Mutating an antibody Fv against a plant Costars family protein

The target is a Costars family protein from Mesangiospermae: MNVEEEVGKLKEEIQRLGQQQPDGSYKVKFGVLFNDDRCANIFEALVGTLRAAKKRKFVTYDGELLLQGVHDNVEITLLPPVVAAA

The starting antibody Fv, numbered sequentially along each chain: VH: DVHLQESGPGLVKPSQSLSLTCYVTGYSITRREVWTWIRQFPGNKLEWMGYISFDGDIDYNPSLKNRISITRDTSKNQFFLKLNSVTAEDTASYYCAATVSSGEGLKEYWGQGTTLTVSS VL: QIVLTQSPAIMSASPGEKVTLTCSASSTSLSQFLYWYQQKPGSSPKLWIYSASNLASGVPARFSGSGSGTSYSLTISSLEAEDGASYFCHQTYDLPFTFGGGTKLEIK

Structure prediction before any mutation:
């Protein structure tokens, strides 16, 4: 699975597992993603996919390399899509 | 049980390259975690040098960027440090390390360290 | 890069005393990306506290970590002779990851 496909699936999984915010963003804790059985089957390297998504400005979160058991409470925010209204 | 052990030359002349191996037993370096090199200078200052992740991603300390290379051999369960163009300022104890999460909490494994001296 | 400042470089205390070691970050809230290491002479550093306040496996309950923002502390509630060591803070918030200069805790 290539990085672009994994980033696309990451968006879907954050929407499934996270909570929608008033601004249309979604928030989920890293530990929730990492420990989810479905995510474990989809992503070969969840942390790498998160870093790729952050670089592409689809998500934001504090830190660089998130470690299971250490950073489980770090919040991942899926940013709302940019609306091409104008 | 996870065990890490460094191996290297002990003494290197200025301008040559340093090569170190970290031997890992009890855990696959491709399963999870980040496989890290850290050095400790005389005077006890610690410096994070860089890592190679279980999926092959690498980050280096920018202070070492043009001199450092971290690689691995997944078939041997080993990862490596190469540092080019060494000077006396590279004299230090070199450690490999990894953090492993288990059902009983977080554990971090360090090798015992290997001292490298850069001297004419 | 994030500079971690630990002072003093050397501290002395007697068994039974409460000891607090400090670590200050130069510009950034570290939060869950702050760690403490203990190192005794002749040994490699050992992870002691992670995510600012969580004790690593095997660490005695007399140790605690606290802090937020740019200011963090490691506290030993009642010092024991075996606690004499150097203590380092470490951050993985931003690359390059860095260590503080350490505090050597000497037992009187």
């Amino acid at each position: 699975m290539n990085v672009e496909e994994e980033v696309g699936k990451l968006k879907e999984e954050i929407q499934r597992l996270g909570q929608q915010q008033p601004d249309g963003s979604y928030k989920v804790k890293f530990g929730v993603l990492f420990n989810d059985d479905r995510c474990a089957n989809i992503f070969e390297a969840l942390v790498g996919t998160l870093r790729a998504a952050k670089k592409r400005k689809f998500v934001t979160y504090d830190g660089e390399l998130l470690l299971q058991g250490v950073h489980d409470n770090v919040e991942i925010t899926l940013l709302p899509p940019v609306v091409a209204a104008a | 049980d996870v065990h890490l052990q460094e191996s290297g030359p002990g003494l290197v002349k200025p301008s040559q390259s340093l090569s170190l191996t970290c031997y890992v037993t009890g855990y696959s370096i491709t399963r999870r975690e980040v496989w890290t090199w850290i050095r400790q200078f005389p005077g006890n200052k610690l410096e994070w040098m860089g890592y190679i992740s279980f999926d092959g991603d690498i980050d280096y300390n920018p202070s070492l960027k043009n001199r450092i290379s971290i690689t691995r051999d997944t078939s041997k369960n080993q990862f490596f440090l190469k540092l080019n163009s060494v000077t006396a300022e590279d004299t230090a104890s070199y450690y490999c390390a990894a953090t492993v999460s288990s059902g009983e909490g977080l554990k971090e494994y360090w090798g015992q360290g290997t001292t490298l001296t850069v001297s004419s | 890069q994030i500079v971690l400042t630990q002072s003093p470089a050397i501290m002395s205390a007697s068994p039974g005393e409460k000891v607090t070691l400090t670590c200050s970050a130069s510009s950034t809230s570290l939060s869950q990306f702050l760690y403490w290491y203990q190192q005794k002479p002749g040994s490699s550093p050992k992870l002691w506290i992670y995510s600012a306040s969580n004790l690593a496996s095997g660490v005695p309950a007399r140790f605690s970590g606290s802090g937020s923002g740019t200011s963090y502390s490691l506290t030993i509630s009642s010092l024991e002779a075996e606690d004499g060591a150097s203590y380092f803070c470490h951050q993985t918030y931003d690359l390059p990851f860095t260590f503080g200069g350490g505090t050597k805790l000497e037992i009187k």

Every structure and outcome here is a computed prediction, and binding was never measured.

What happens when heavy-chain S101→Q joins light-chain S51→V? The pair is predicted to diminish binding greatly. In the starting design, our parent for now, heavy-chain S101 in CDR-H3 rests against target Q68, and light-chain S51 in CDR-L2 hydrogen bonds to the backbone of target V70. The variant cannot be placed reliably. Valine lacks a hydroxyl and glutamine needs more room, so either could be responsible.

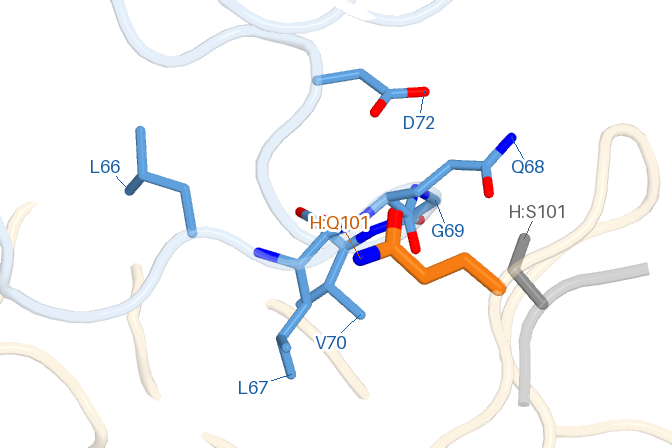
Heavy-chain S101→Q laid onto the parent's pose near target Q68 and V70, with the old side chain gray, the new one orange and target residues blue. Throughout, dashed lines are the polar contacts of just the one model drawn; a bond that most other predictions lack is treated as absent in the text.

How does light-chain Y35→S, in CDR-L1, fare? It is expected to hurt badly. The tyrosine lies against target V70 and hydrogen bonds to target H71, whereas the serine variant yields no trustworthy complex. Serine keeps a hydroxyl but probably holds it too far from the target loop.

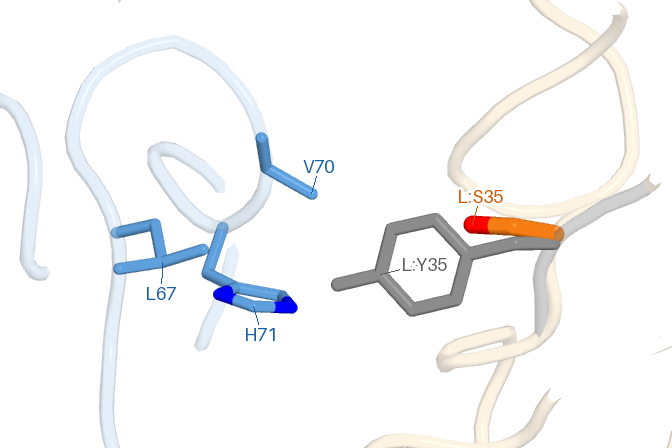
Light-chain Y35→S laid onto the parent's pose beside target L67, V70 and H71.

And what about lysine there, light-chain Y35→K? Predicted binding is about unchanged, so the parent stays. Lysine makes no lasting contact with the target, and the contacts of heavy-chain S101 and light-chain S51 disappear too. The tyrosine's interactions therefore seem dispensable in this variant. Perhaps a long side chain fills space that serine leaves empty, though the contacts do not explain the difference.

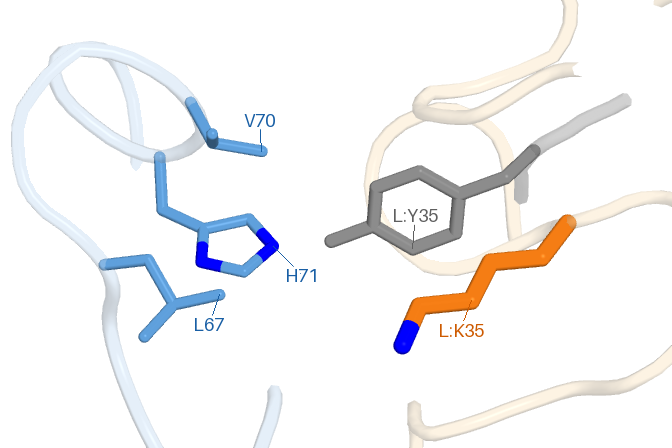
Light-chain Y35→K near target L67, V70 and H71.

What comes of heavy-chain R32→D/S101→K with light-chain F33→S? The predicted effect is strongly negative. In the parent, heavy-chain R32 in CDR-H1 touches target F34 and hydrogen bonds to target Q68, which heavy-chain S101 also meets. Light-chain F33 in CDR-L1 nestles among target D62, G63, L66, H71 and V74. The variant finds no dependable binding position. Losing that ring is a plausible cause, but the charge changes could also matter.

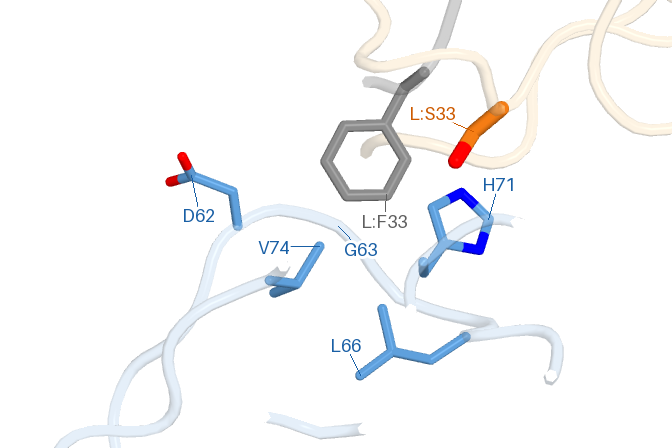
Light-chain F33→S among target D62, G63, L66, H71 and V74.

Suppose the only mutation is light-chain F33→I? This is far inferior by the score, and again the complex cannot be modelled with confidence. Isoleucine is hydrophobic too, so greasiness alone seems insufficient. The patch from target D62 to V74 probably suits a broad, flat ring better than a branched chain.

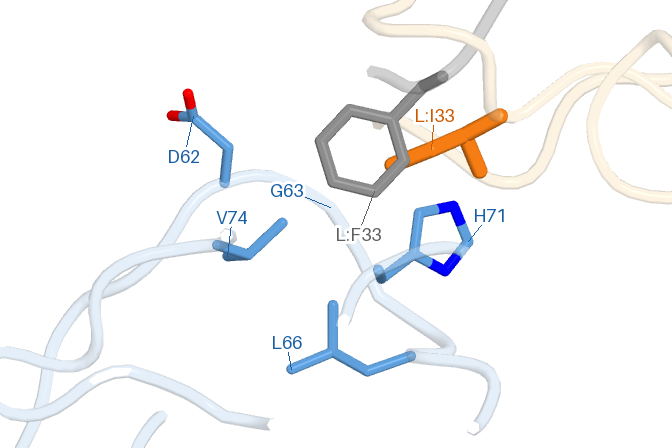
Light-chain F33→I among target D62, G63, L66, H71 and V74.

What does heavy-chain D57→E do in CDR-H2? It makes no appreciable predicted difference and is not kept. Neither acid holds a steady contact with the target here, so the extra carbon apparently has little to alter.

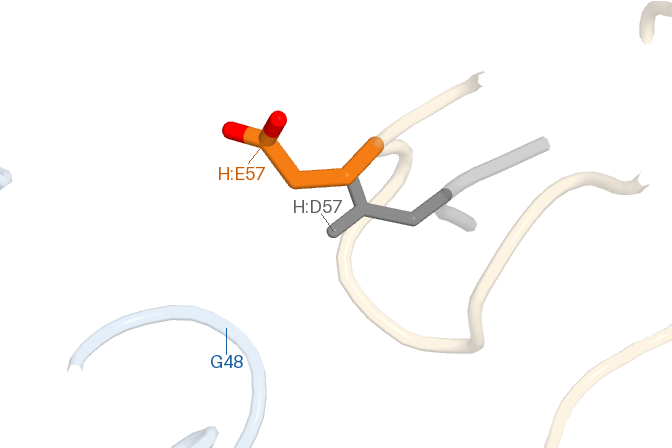
Heavy-chain D57→E near target G48.

How about heavy-chain Y51→G/F54→R with light-chain L95→W? The modelled result is roughly level with the parent, which stays. In CDR-H2, glycine gives up the tyrosine's hydrogen bond to target R51 and its packing against target L65. Arginine only grazes target F34 and Q68, where phenylalanine leaned on target A45. In CDR-L3, tryptophan meets target E64 as leucine did. Elsewhere, heavy-chain R32 leaves target F34, but heavy-chain L106 reaches target L67, and light-chain T92 gains packing on target L65 and a backbone hydrogen bond with E64. Gains and losses may simply cancel.

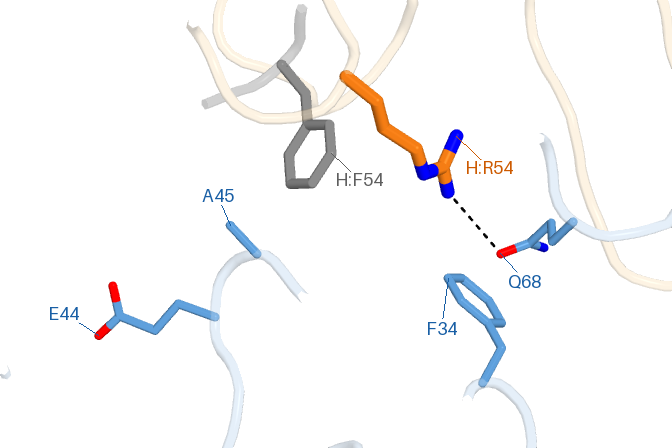
Heavy-chain F54→R near target F34, A45 and Q68.

What follows from heavy-chain E33→Y with light-chain Y93→R? The pair is predicted to boost binding and becomes the new parent. In CDR-H1, the glutamate had no steady partner, while tyrosine lies against target L67 and Q68 and hydrogen bonds to the Q68 backbone. In CDR-L3, arginine replaces a hydrogen bond to target D62 with a salt bridge. Heavy-chain S101 loses its contact, but light-chain Q32 now presses on target H71, and light-chain D94 no longer sits close to the like-charged target E64. Added packing and better charge matching could both contribute.

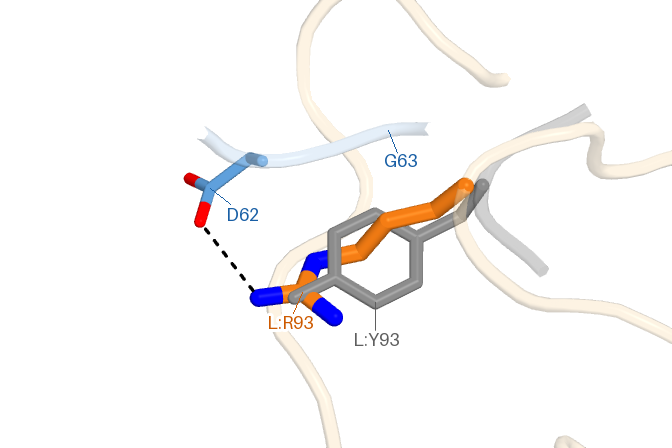
Light-chain Y93→R beside target D62 and G63.

Where does heavy-chain Y33→Q/Y51→D/T99→V take us? It is expected to hurt a great deal. Glutamine loses the tyrosine's hold on target L67 and Q68. Aspartate loses the hydrogen bond to target R51 and only brushes target L65. Valine, in CDR-H3, sits more firmly on target L67 than threonine did, apparently without making up for the missing rings.

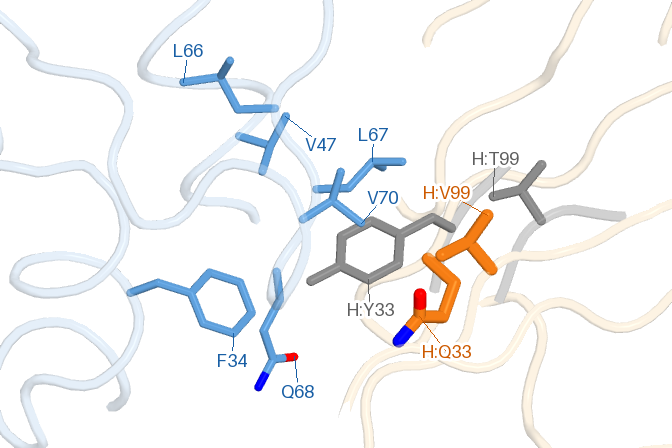
Heavy-chain Y33→Q/T99→V near target F34, L67 and Q68.

What is the effect of heavy-chain R32→V/D55→I? The prediction scarcely moves, and the parent stands. Valine drops the arginine's contact with target F34. In CDR-H2, isoleucine merely skims target A45 and G48, where aspartate rested on A45. Heavy-chain Y33 also loses its hydrogen bond to target Q68. The level result suggests that these contacts carry little weight.

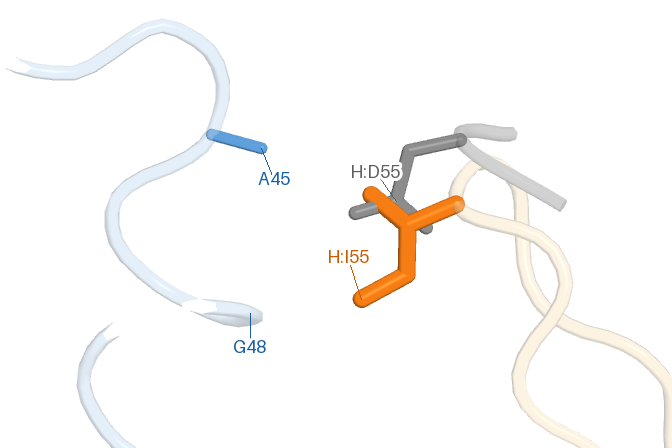
Heavy-chain D55→I near target A45 and G48.

How does heavy-chain D57→K do alongside light-chain Q32→N? The combination is inferior by the score. In the current parent, heavy-chain D57 forms a salt bridge with target R51, and lysine puts a positive charge beside that arginine instead. In CDR-L1, the shorter asparagine keeps a backbone hydrogen bond to target H71 but loses glutamine's packing on H71 and N73 and its bond to the N73 backbone. Repulsion and lost reach are both credible causes.

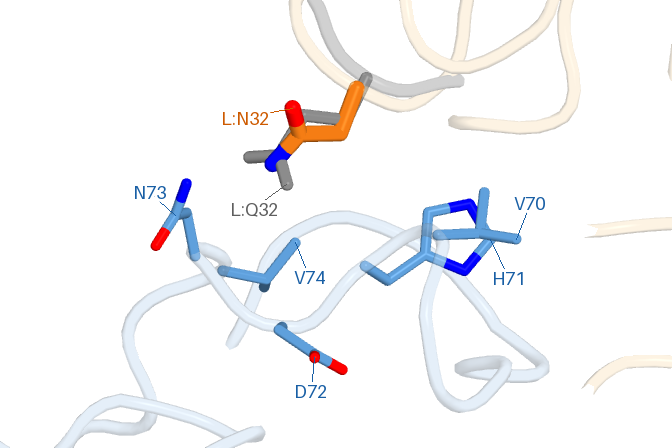
Light-chain Q32→N beside target H71, N73 and V74.

And heavy-chain Y51→D with light-chain Q32→K? The predicted effect is sharply negative, with no reliable complex to inspect. The tyrosine had engaged target R51 and L65, and the glutamine target H71 and N73. Both trials containing heavy-chain Y51→D fare badly, while the one with glycine held level. A charge beside hydrophobic target L65 might cost more than a gap, but none of these mutations was tried alone.

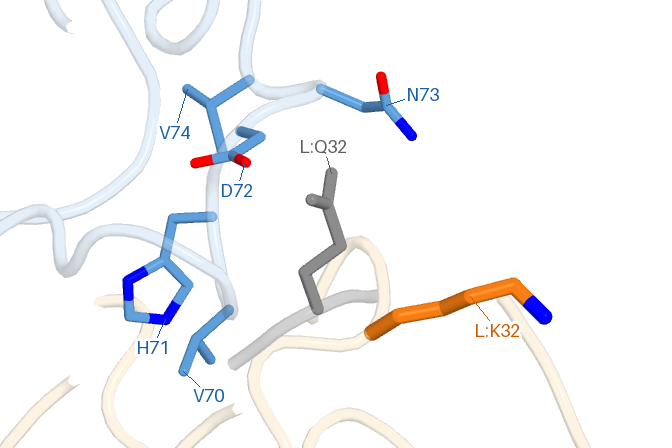
Light-chain Q32→K laid onto the parent's pose beside target H71, N73 and V74.

What should we expect from heavy-chain R32→T/D57→I with light-chain F97→Y? This set is expected to help, and it becomes the parent. Threonine leaves target F34, and isoleucine trades the salt bridge for packing against target R51, in a helix. In CDR-L3, tyrosine only lightly meets target E64 and L65, where phenylalanine lay against E64. Heavy-chain Y33 loses its hydrogen bond to target Q68. Isoleucine may suit the arginine's hydrocarbon stem, but the contacts do not clearly account for the gain.

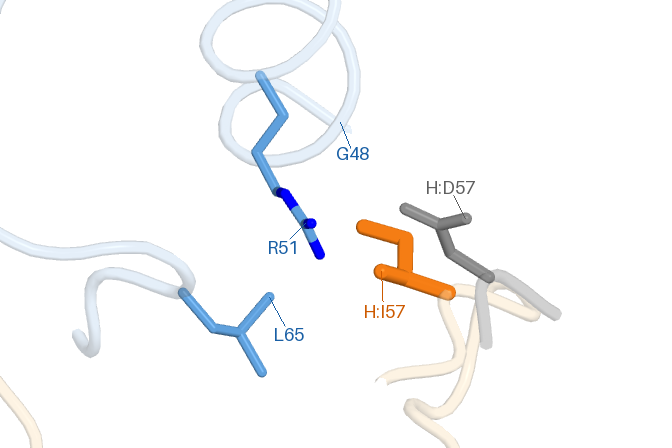
Heavy-chain D57→I near target G48, R51 and L65.

What happens with heavy-chain D55→V and light-chain F33→Y? They are predicted to diminish binding severely. Valine rests on target A45 as aspartate did. Tyrosine keeps phenylalanine's neighbors and adds a hydrogen bond to the target D62 backbone, while light-chain Q32 loses its backbone bond to target H71. Since isoleucine at heavy-chain position 55 was tolerated earlier, suspicion falls on the added hydroxyl, which may disturb a snug fit. This trial cannot establish that.

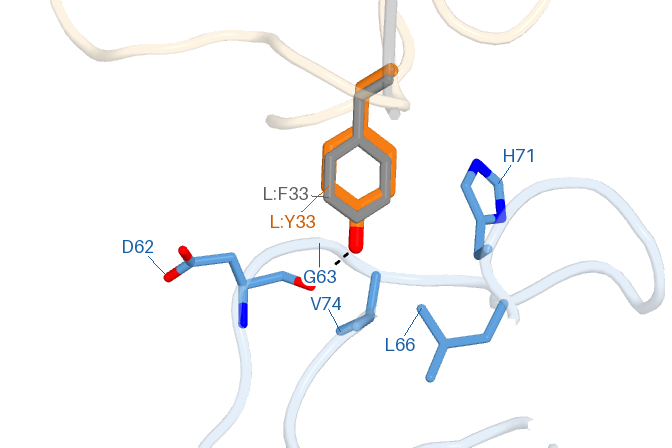
Light-chain F33→Y among target D62, G63, L66, H71 and V74.

What does light-chain T92→D do in CDR-L3? Its predicted effect is positive, and it is kept. Threonine made only glancing contact with target G63, E64 and H71, whereas aspartate hydrogen bonds to H71. A carboxylate is a good acceptor for a histidine's ring NH. As the sole mutation it earns the credit, probably through that bond.

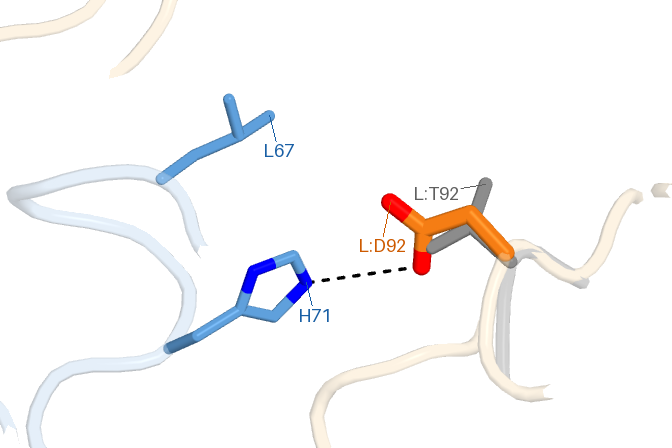
Light-chain T92→D beside target L67 and H71.

That variant is the best overall, far superior to the start by the score and with a confidently modelled interface. It carries heavy-chain R32→T/E33→Y/D57→I and light-chain T92→D/Y93→R/F97→Y.

Its sequence is: VH: DVHLQESGPGLVKPSQSLSLTCYVTGYSITRTYVWTWIRQFPGNKLEWMGYISFDGIIDYNPSLKNRISITRDTSKNQFFLKLNSVTAEDTASYYCAATVSSGEGLKEYWGQGTTLTVSS VL: QIVLTQSPAIMSASPGEKVTLTCSASSTSLSQFLYWYQQKPGSSPKLWIYSASNLASGVPARFSGSGSGTSYSLTISSLEAEDGASYFCHQDRDLPYTFGGGTKLEIK

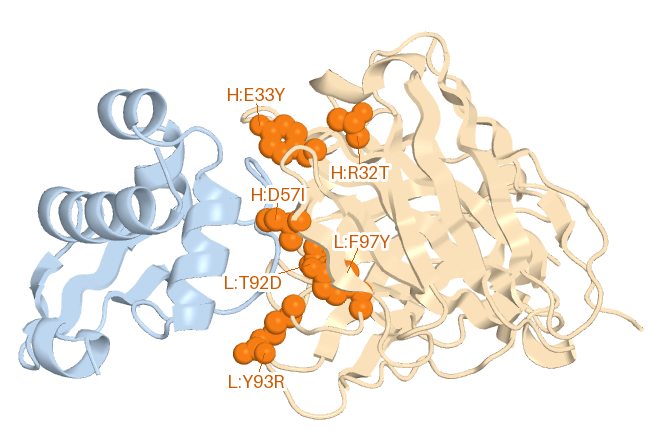
The final complex, with the target pale blue, the binder pale orange and side chains that differ from the start as orange spheres.

So what does this target want? The predictions favor a close grip on its loop from D62 to V74, centered on phenylalanine at light-chain position 33. Target H71 takes hydrogen bonds from light-chain Q32, Y35 and D92, with the glutamine also reaching target N73. Target D62 suits a positive partner such as light-chain R93. Target V70 is covered by light-chain Y35 and Y50 and heavy-chain L106, while light-chain S51 bonds to its backbone.

On the heavy-chain side, the favored design covers target L65 with V34, Y51 and S53, and meets target R51 with a hydrogen bond from Y51, a salt bridge from D59 and packing from I57. Heavy-chain Y33 arrived with a gain but holds no steady contact in the final model, so its role is uncertain.

The predictions argue against isoleucine at light-chain position 33 and serine at light-chain position 35. On the weaker evidence of combined mutations, they also discourage other replacements of light-chain F33 or Q32, aspartate at heavy-chain position 51, and a positive charge beside target R51.